The target is bacterial 6-carboxy-5,6,7,8-tetrahydropterin synthase.

Target sequence: MYTVIKRIEVSASHRLHLSYQSKCENLHGHNWVITVYCRARELNEDGMVVDFTKIKTMVKDRLDHRDLNEVLPFNPTAENIARWVCDNVDCCYKVEVRESEGNVAVYEED

Starting nanobody, numbered sequentially along its chain: QVQLVESGGGLVQPGRSLRLSCAASGYIKSTATMAWYRQAPGKQRELVASIYSDGNAYYADSVKGRFTISRDNGKNTVYLQMNSLKPEDTAVYYCNVGLYDYWGQGTQVTVSS

Computed backbone of the complex, before any changes:
Amino acid sequence: MYTVIKRIEVSASHRLHLSYQSKCENLHGHNWVITVYCRARELNEDGMVVDFTKIKTMVKDRLDHRDLNEVLPFNPTAENIARWVCDNVDCCYKVEVRESEGNVAVYEED
Amino acid sequence: QVQLVESGGGLVQPGRSLRLSCAASGYIKSTATMAWYRQAPGKQRELVASIYSDGNAYYADSVKGRFTISRDNGKNTVYLQMNSLKPEDTAVYYCNVGLYDYWGQGTQVTVSS
Repeated sequence: MYTVIKRIEVSASHRLHLSYQSKCENLHGHNWVITVYCRARELNEDGMVVDFTKIKTMVKDRLDHRDLNEVLPFNPTAENIARWVCDNVDCCYKVEVRESEGNVAVYEED
Repeated sequence: QVQLVESGGGLVQPGRSLRLSCAASGYIKSTATMAWYRQAPGKQRELVASIYSDGNAYYADSVKGRFTISRDNGKNTVYLQMNSLKPEDTAVYYCNVGLYDYWGQGTQVTVSS
């Protein structure tokens, strides 16, 4: 089993819809760190699990320098971002989303 | 490369129904999210509905209770059942899959008397 890991930094703003009053309901920005874990039993014809540049491009083009509430089809919590990236990147089985220092959400298939 | 083909749009009277379809060709990860967006003239493209591969769905407030998103994972096809159509639903409707920044040509929906 081959595993590749890609760490991507994204600058984006968001606000959250919460059941209680919070500063998070106001638009604010983070430097997100998204770590994408991909695996395959067999390499492709180029000898890769997946192209690292393709992972970076797919995630950055959608999220970087964007208002996440405008581009994502859900309440943009770190947990929801982690699942969405994992669900939508080829060969991906795990994503870690760091919202800020010490605040990390992890989504993993199975 | 994934290609998206939207269909099912048309001209209808208010209160009527339409069903949109979008077939994706090429490889799609089995967990990929599918979604419908729409864009009216002079407005920004907006989310209408989205659906995860497990069938869990999300709707914009403006369409809740009137529209239903569904998908057929075996055919890589997403549907939008649009009931009780209103003139403000007039737009070009686009489907989207996963992280791809591809919007296709769309299908026109026009609701007028």

All structures and effects on binding described here are computed rather than measured, and are best read as plausible estimates.

The first design, Lys29Ser+Thr31Ser, is predicted to impair binding relative to its parent, the starting nanobody. In the parent's CDR1, Lys29 hydrogen-bonds to the backbone of target Cys86, Val89 and Cys92 and forms a salt bridge with Glu109, while Thr31 packs against target Asp87 and bonds to its backbone. The variant has no reliable modelled pose, but serine plainly lacks lysine's reach and charge, as well as threonine's methyl group.

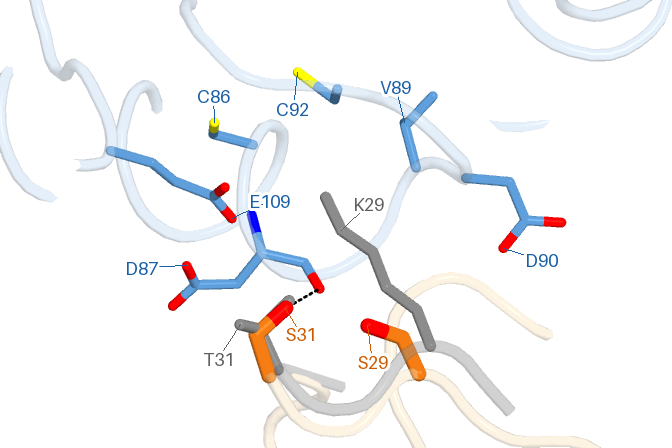
Lys29Ser+Thr31Ser beside target Cys86, Asp87, Val89, Cys92 and Glu109, with old side chains gray, new ones orange and target residues blue. These views use one predicted model apiece and draw its polar contacts as dashes; the text goes by what most predictions agree on, which may be fewer bonds.

With Ser50Phe+Asn96Asp, predicted affinity increases. Ser50 in CDR2 only grazes target Pro73, whereas phenylalanine packs against Pro73, Phe74 and Trp84. Binder Thr33 also gains packing against target Asn88. Position 96 in CDR3 stays at the fringe of target Arg62, so covering a nonpolar patch with an aromatic ring is the likelier explanation, although neither substitution is tested alone. This design becomes the parent.

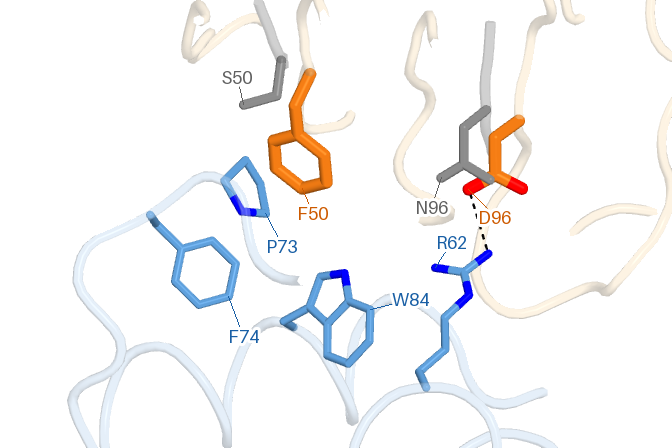
Ser50Phe+Asn96Asp with target Arg62, Pro73, Phe74 and Trp84.

Tyr58Leu+Tyr100Thr scores above the new parent. In CDR2, Tyr58 touches target Phe74, and leucine reaches both Phe74 and Pro73. In CDR3, Tyr100 gives up packing against target Met58 and a hydrogen bond to Asp90, while Thr100 bonds through its backbone to target Arg62. The smaller residue may let the loop settle differently. Both substitutions are carried forward.

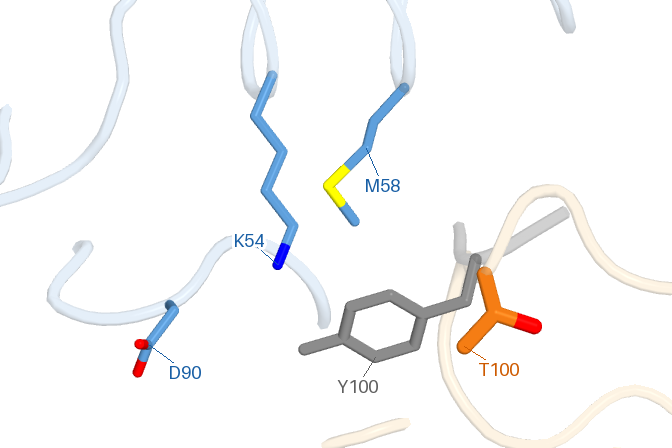
Tyr100Thr with target Lys54, Met58 and Asp90.

Tyr27Lys+Tyr52Trp+Leu58Tyr is predicted to improve binding. Tyr52 in CDR2 lies against target Arg83 alone, but the broader tryptophan ring also meets Phe74 and Trp84. That gain plausibly outweighs two losses: Lys27 in CDR1 makes no lasting contact where tyrosine bonded to target Asp90, and the restored Tyr58 touches target Pro73 without reaching Phe74. All three substitutions enter the parent.

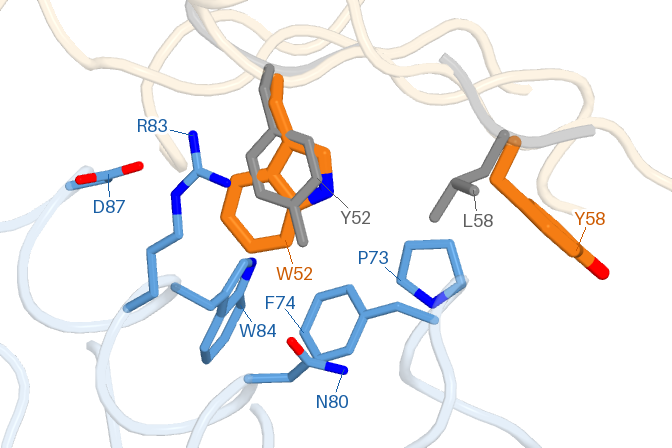
Tyr52Trp+Leu58Tyr with target Pro73, Phe74, Arg83 and Trp84.

Trp52Asp+Leu99Phe sharply decreases predicted affinity, and the parent is retained. The variant cannot be placed confidently, so any explanation rests on the parent. Aspartate would remove the ring that spans target Phe74, Arg83 and Trp84. Phenylalanine may also fit poorly where Leu99 of CDR3 nestles among target Met58, Arg62, Trp84 and Asn88.

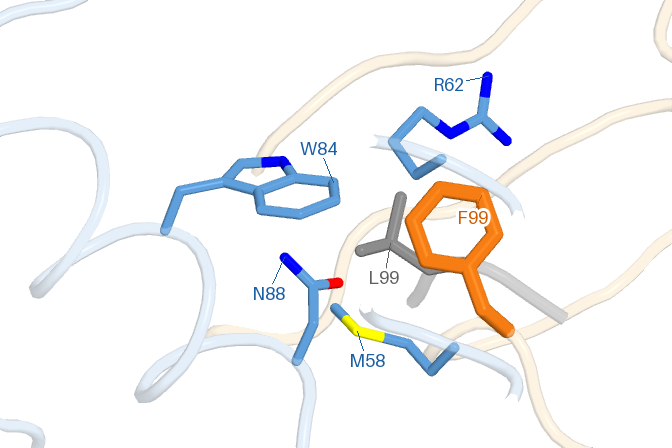
Leu99Phe among target Met58, Arg62, Trp84 and Asn88.

Ala32His+Leu99Asn scores below the parent and is set aside. His32 in CDR1 preserves alanine's backbone-to-backbone hydrogen bond with target Asp87. Asn99 still touches target Met58, Trp84 and Asn88 and hydrogen-bonds to Arg62, though it no longer packs against that arginine. With the contacts so similar, the cost may lie in putting a polar amide in a partly nonpolar site.

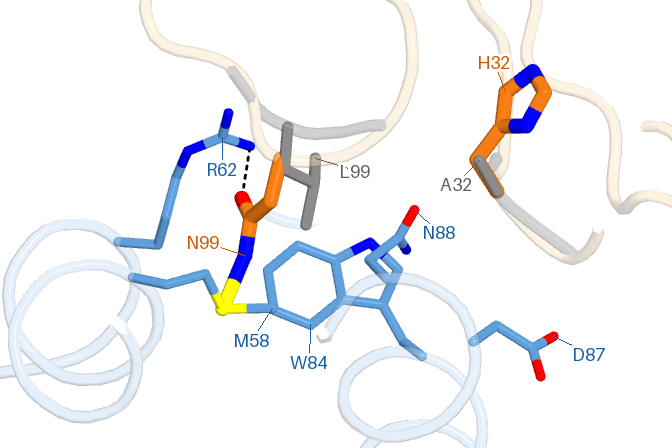
Ala32His+Leu99Asn with target Met58, Arg62, Trp84, Asp87 and Asn88.

For Phe50Leu+Gly98Ile+Leu99Phe, predicted affinity decreases greatly. No dependable pose emerges. Leucine offers less surface than Phe50 to target Pro73, Phe74 and Trp84. In CDR3, Gly98 only brushes target Asn88, but replacing it with a branched residue while enlarging its neighbour could crowd the interface or distort the loop. The parent stands.

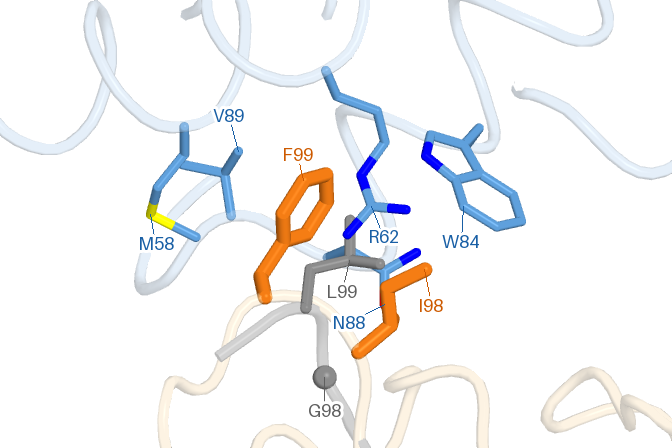
Gly98Ile+Leu99Phe with target Met58, Arg62, Trp84, Asn88 and Val89.

Phe50Met+Leu99Tyr is predicted to impair binding severely and is not kept. Met50 holds target Pro73 and Phe74 but loses Trp84. Tyr99 holds target Met58 and Arg62 but loses Trp84 and Asn88, and the backbone bonds from binder positions 99 and 100 to Arg62 disappear. Binder Trp52 gains contact with target Asp87, evidently too little to compensate. Both substituted positions let go of Trp84, which suggests that covering this target ring matters.

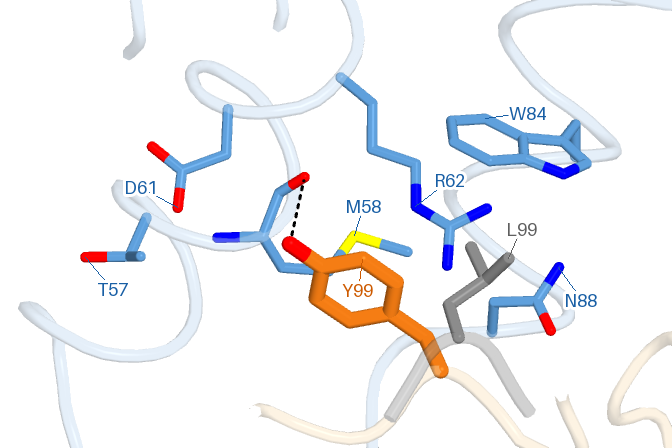
Leu99Tyr with target Met58, Asp61, Arg62, Trp84 and Asn88.

Ala32Tyr+Thr33Pro+Phe50Ser scores far below the parent, which stays in place. The variant's own pose is uncertain. In the parent's CDR1, Ala32 bonds to the backbone of target Asp87, and Thr33 holds target Asn88 through packing and through backbone and side-chain hydrogen bonds. Proline has neither a hydroxyl nor a backbone NH and could disrupt this arrangement, while Ser50 would surrender the aromatic packing in CDR2.

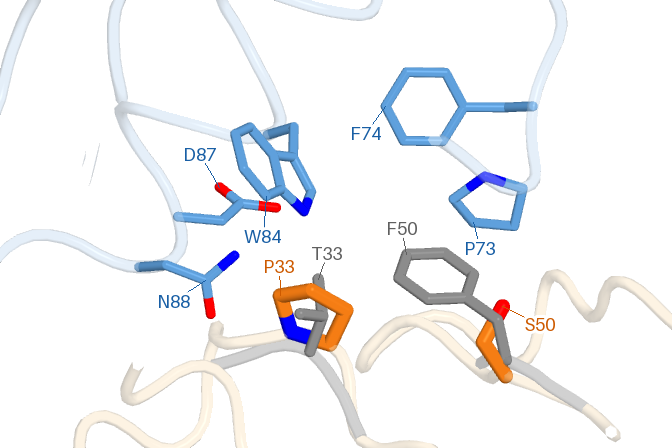
Thr33Pro+Phe50Ser laid onto the parent's pose, with target Pro73, Phe74, Trp84, Asp87 and Asn88.

Asp54Ile+Tyr58Lys brings a large decrease in predicted affinity and is discarded. Asp54 in CDR2 forms a salt bridge with target Arg83, which isoleucine merely skims. Binder Tyr58 rests on target Pro73, which lysine scarcely reaches. The likely lesson is that each partner needs its own chemistry: a negative charge for the arginine and a nonpolar surface for the proline.

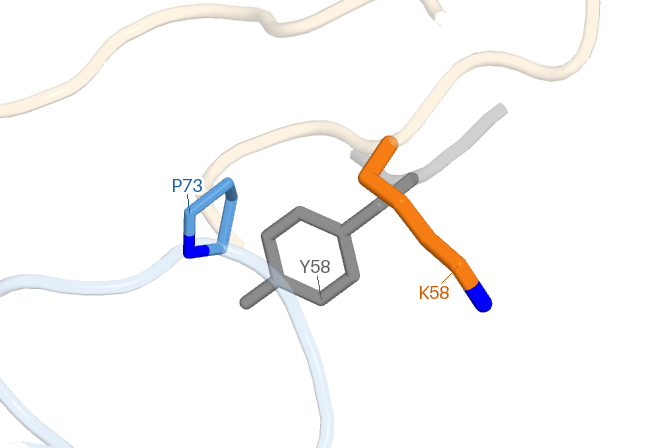
Tyr58Lys beside target Pro73.

Lys29Leu+Ala32Arg is predicted to impair binding greatly. Leu29 packs against target Asp90 but cannot reproduce lysine's bonds to the target backbone or its salt bridge with Glu109. Arg32 keeps the backbone bond to target Asp87 and adds a salt bridge with Asp90, along with packing and a hydrogen bond at Asn88. Elsewhere, binder Leu99 loses its bond to target Arg62, and binder Asp101 comes near the like charge of target Asp61. The new contacts apparently cannot repay these costs, and the parent is kept.

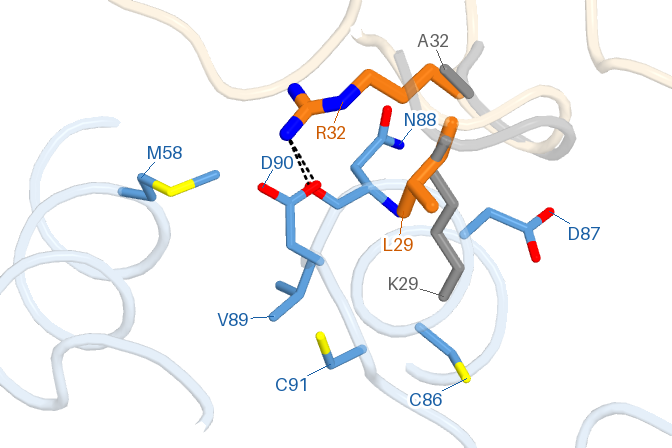
Lys29Leu+Ala32Arg with target Cys86, Asp87, Asn88, Val89 and Asp90.

With Phe50Ser+Leu99Ile+Thr100Asp, predicted affinity decreases steeply, leaving the parent unchanged. Ser50 touches target Pro73 and bonds to its backbone, but abandons Phe74 and Trp84. Ile99 keeps most of leucine's contacts, trading packing against target Arg62 for Val59, while Asp100 loses the backbone bond to Arg62. The effects extend to CDR1, where Lys29 gains contact with target Asp87 but loses its salt bridge, and Thr33 stops packing against target Asn88. Several losses probably add together.

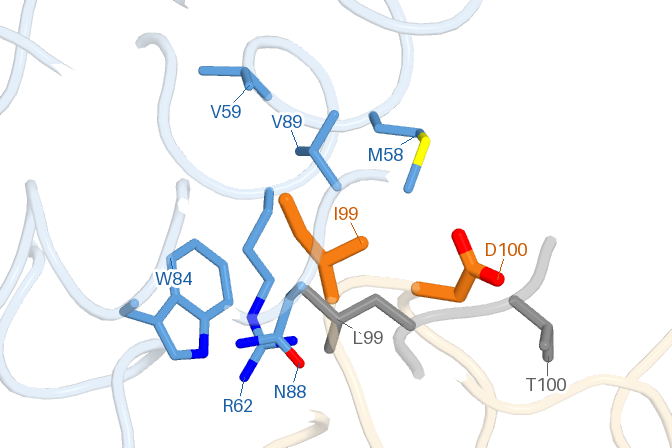
Leu99Ile+Thr100Asp with target Met58, Val59, Arg62, Trp84 and Asn88.

Thr31Tyr+Thr100Glu scores far below the parent and is dropped. Without a trustworthy pose, the cause is open. Tyrosine may be too bulky where Thr31 fits against target Asp87. Glutamate might seem a natural partner for target Arg62, but Thr100 bonds to that residue through its backbone, so an added charge need not help.

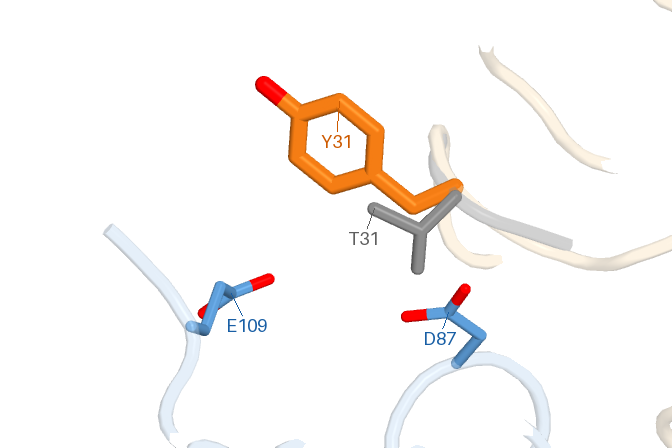
Thr31Tyr near target Asp87 and Glu109.

Phe50Leu+Asp54Thr is predicted to impair binding markedly, and neither substitution is retained. The modelled complex is unreliable, but two features of the parent's CDR2 are at stake. Leucine remains hydrophobic yet lacks the flat ring that meets target Pro73, Phe74 and Trp84. Threonine remains polar yet lacks the charge that pairs with target Arg83.

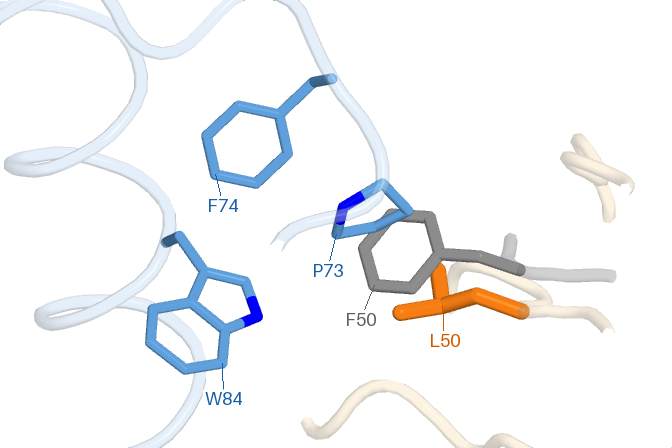
Phe50Leu with target Pro73, Phe74 and Trp84.

Predicted affinity decreases sharply for Thr31Asp+Phe50Tyr+Gly98Thr, so the parent continues. No convincing pose is available to separate the effects. Asp31 would put a negative charge beside target Asp87, Tyr50 would bring a hydroxyl to the nonpolar patch around target Phe74, and Thr98 would add bulk where glycine lies near target Asn88.

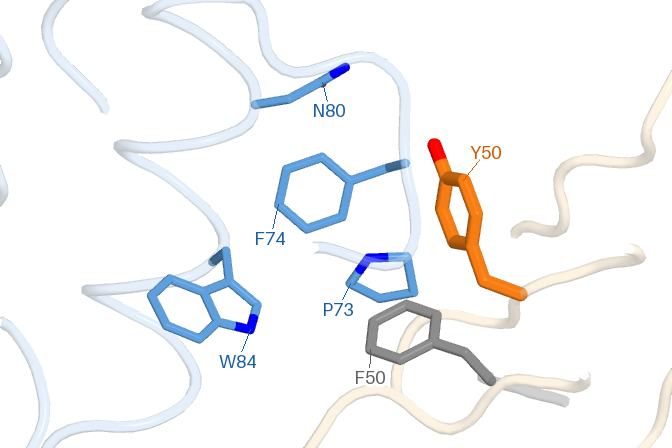
Phe50Tyr with target Pro73, Phe74, Asn80 and Trp84.

Thr31Asp+Asp54Ser scores far below the parent and is not carried forward. Its placement on the target is unresolved, though electrostatics offers a reasonable reading. The design adds a carboxylate where Thr31 contacts the acidic target Asp87, and removes the one that pairs with target Arg83. Net charge is unchanged, but its location suits the target less well.

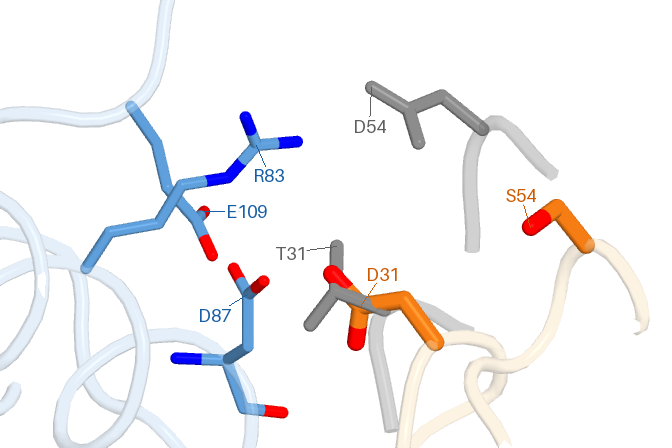
Thr31Asp+Asp54Ser with target Arg83, Asp87 and Glu109.

Lys29Arg+Trp52Pro+Gly98Lys greatly decreases predicted affinity. The variant has no well-defined pose. Arginine preserves the charge of Lys29, but its broad tip may not fit the target backbone at Cys86, Val89 and Cys92. Proline removes the large ring of Trp52 and constrains CDR2, while Lys98 puts a long chain near target Asn88. Any of these could contribute, and the parent remains.

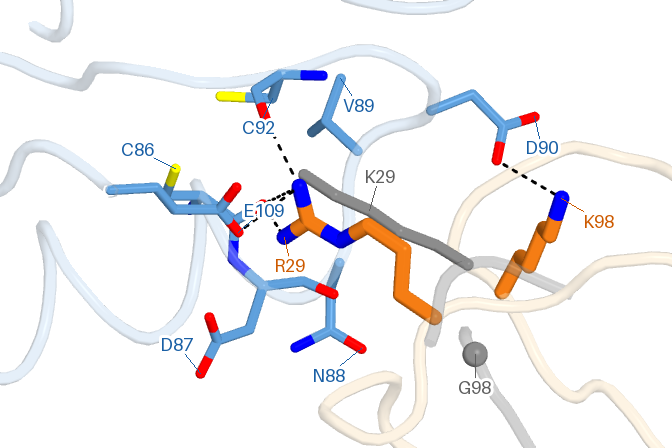
Lys29Arg+Gly98Lys with target Cys86, Asn88, Val89, Cys92 and Glu109.

Ala32Thr+Thr100Asp is predicted to impair binding and is set aside. Thr32 loses alanine's backbone bond to target Asp87 and makes only glancing contact with Asp87 and Asn88. Asp100 loses the backbone bond to target Arg62 without forming a salt bridge, and binder Leu99 stops packing against that arginine. Side chains can apparently disturb backbone contacts by altering how a loop sits.

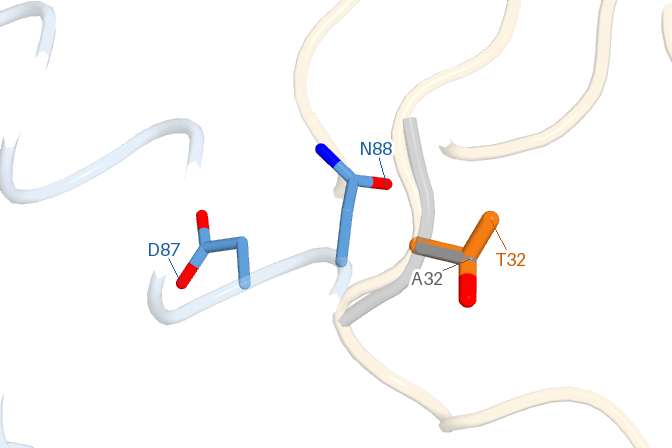
Ala32Thr beside target Asp87 and Asn88.

Trp52Tyr+Tyr58Val scores far below the parent. Tyr52 keeps contact with target Arg83 but gives up Phe74 and Trp84, Val58 hardly reaches target Pro73, and binder Leu99 loses its backbone bond to target Arg62. Shrinking both CDR2 side chains probably leaves too much of the nonpolar patch uncovered.

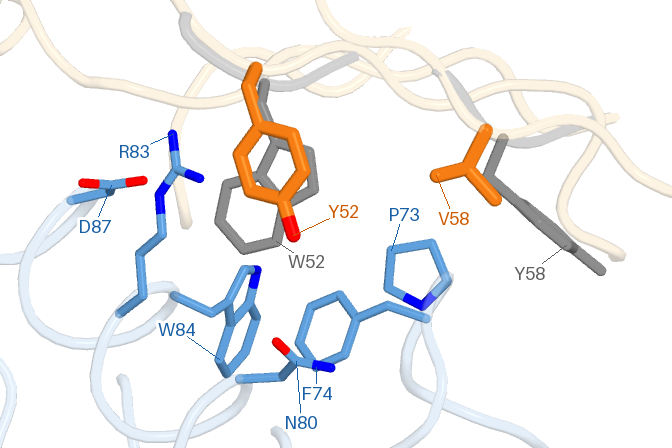
Trp52Tyr+Tyr58Val with target Pro73, Phe74, Arg83 and Trp84.

The best design is therefore the parent established by the fourth design, which differs from the start by Tyr27Lys+Ser50Phe+Tyr52Trp+Asn96Asp+Tyr100Thr. Its predicted affinity is far above that of the starting nanobody, and its interface is modelled with moderate confidence.

Final sequence: QVQLVESGGGLVQPGRSLRLSCAASGKIKSTATMAWYRQAPGKQRELVAFIWSDGNAYYADSVKGRFTISRDNGKNTVYLQMNSLKPEDTAVYYCDVGLTDYWGQGTQVTVSS

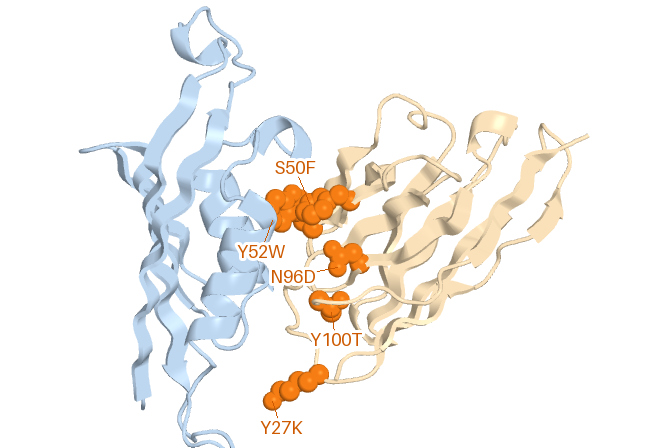
The whole final complex, with the target pale blue, the binder pale orange and side chains that differ from the start as orange spheres.

Against this target, the predictions favor a binder that combines aromatic packing with well-placed polar contacts, although every preference is inferred from substitutions made in groups. In CDR2, they favor Phe50 and Trp52 over the target patch formed by Pro73, Phe74 and Trp84, with Tyr58 and framework Leu47 also resting on Pro73. Leucine at binder position 58 appears workable too. Next to this patch, binder Asp54 supplies the negative charge for target Arg83.

In CDR1, the predictions favor Lys29 reaching the target backbone and Glu109, followed by compact Thr31, Ala32 and Thr33 along target Asp87 and Asn88. In CDR3, they favor glycine at 98, a medium-sized aliphatic leucine at 99 among target Met58, Arg62, Trp84 and Asn88, and a neutral threonine at 100 whose backbone bonds to Arg62.

The changes to avoid, on these predictions, are smaller side chains at binder positions 50 and 52, loss of the charges at 29 and 54, acidic residues at 31 and 100, added bulk at 32 and 98, and aromatic or polar replacements for Leu99.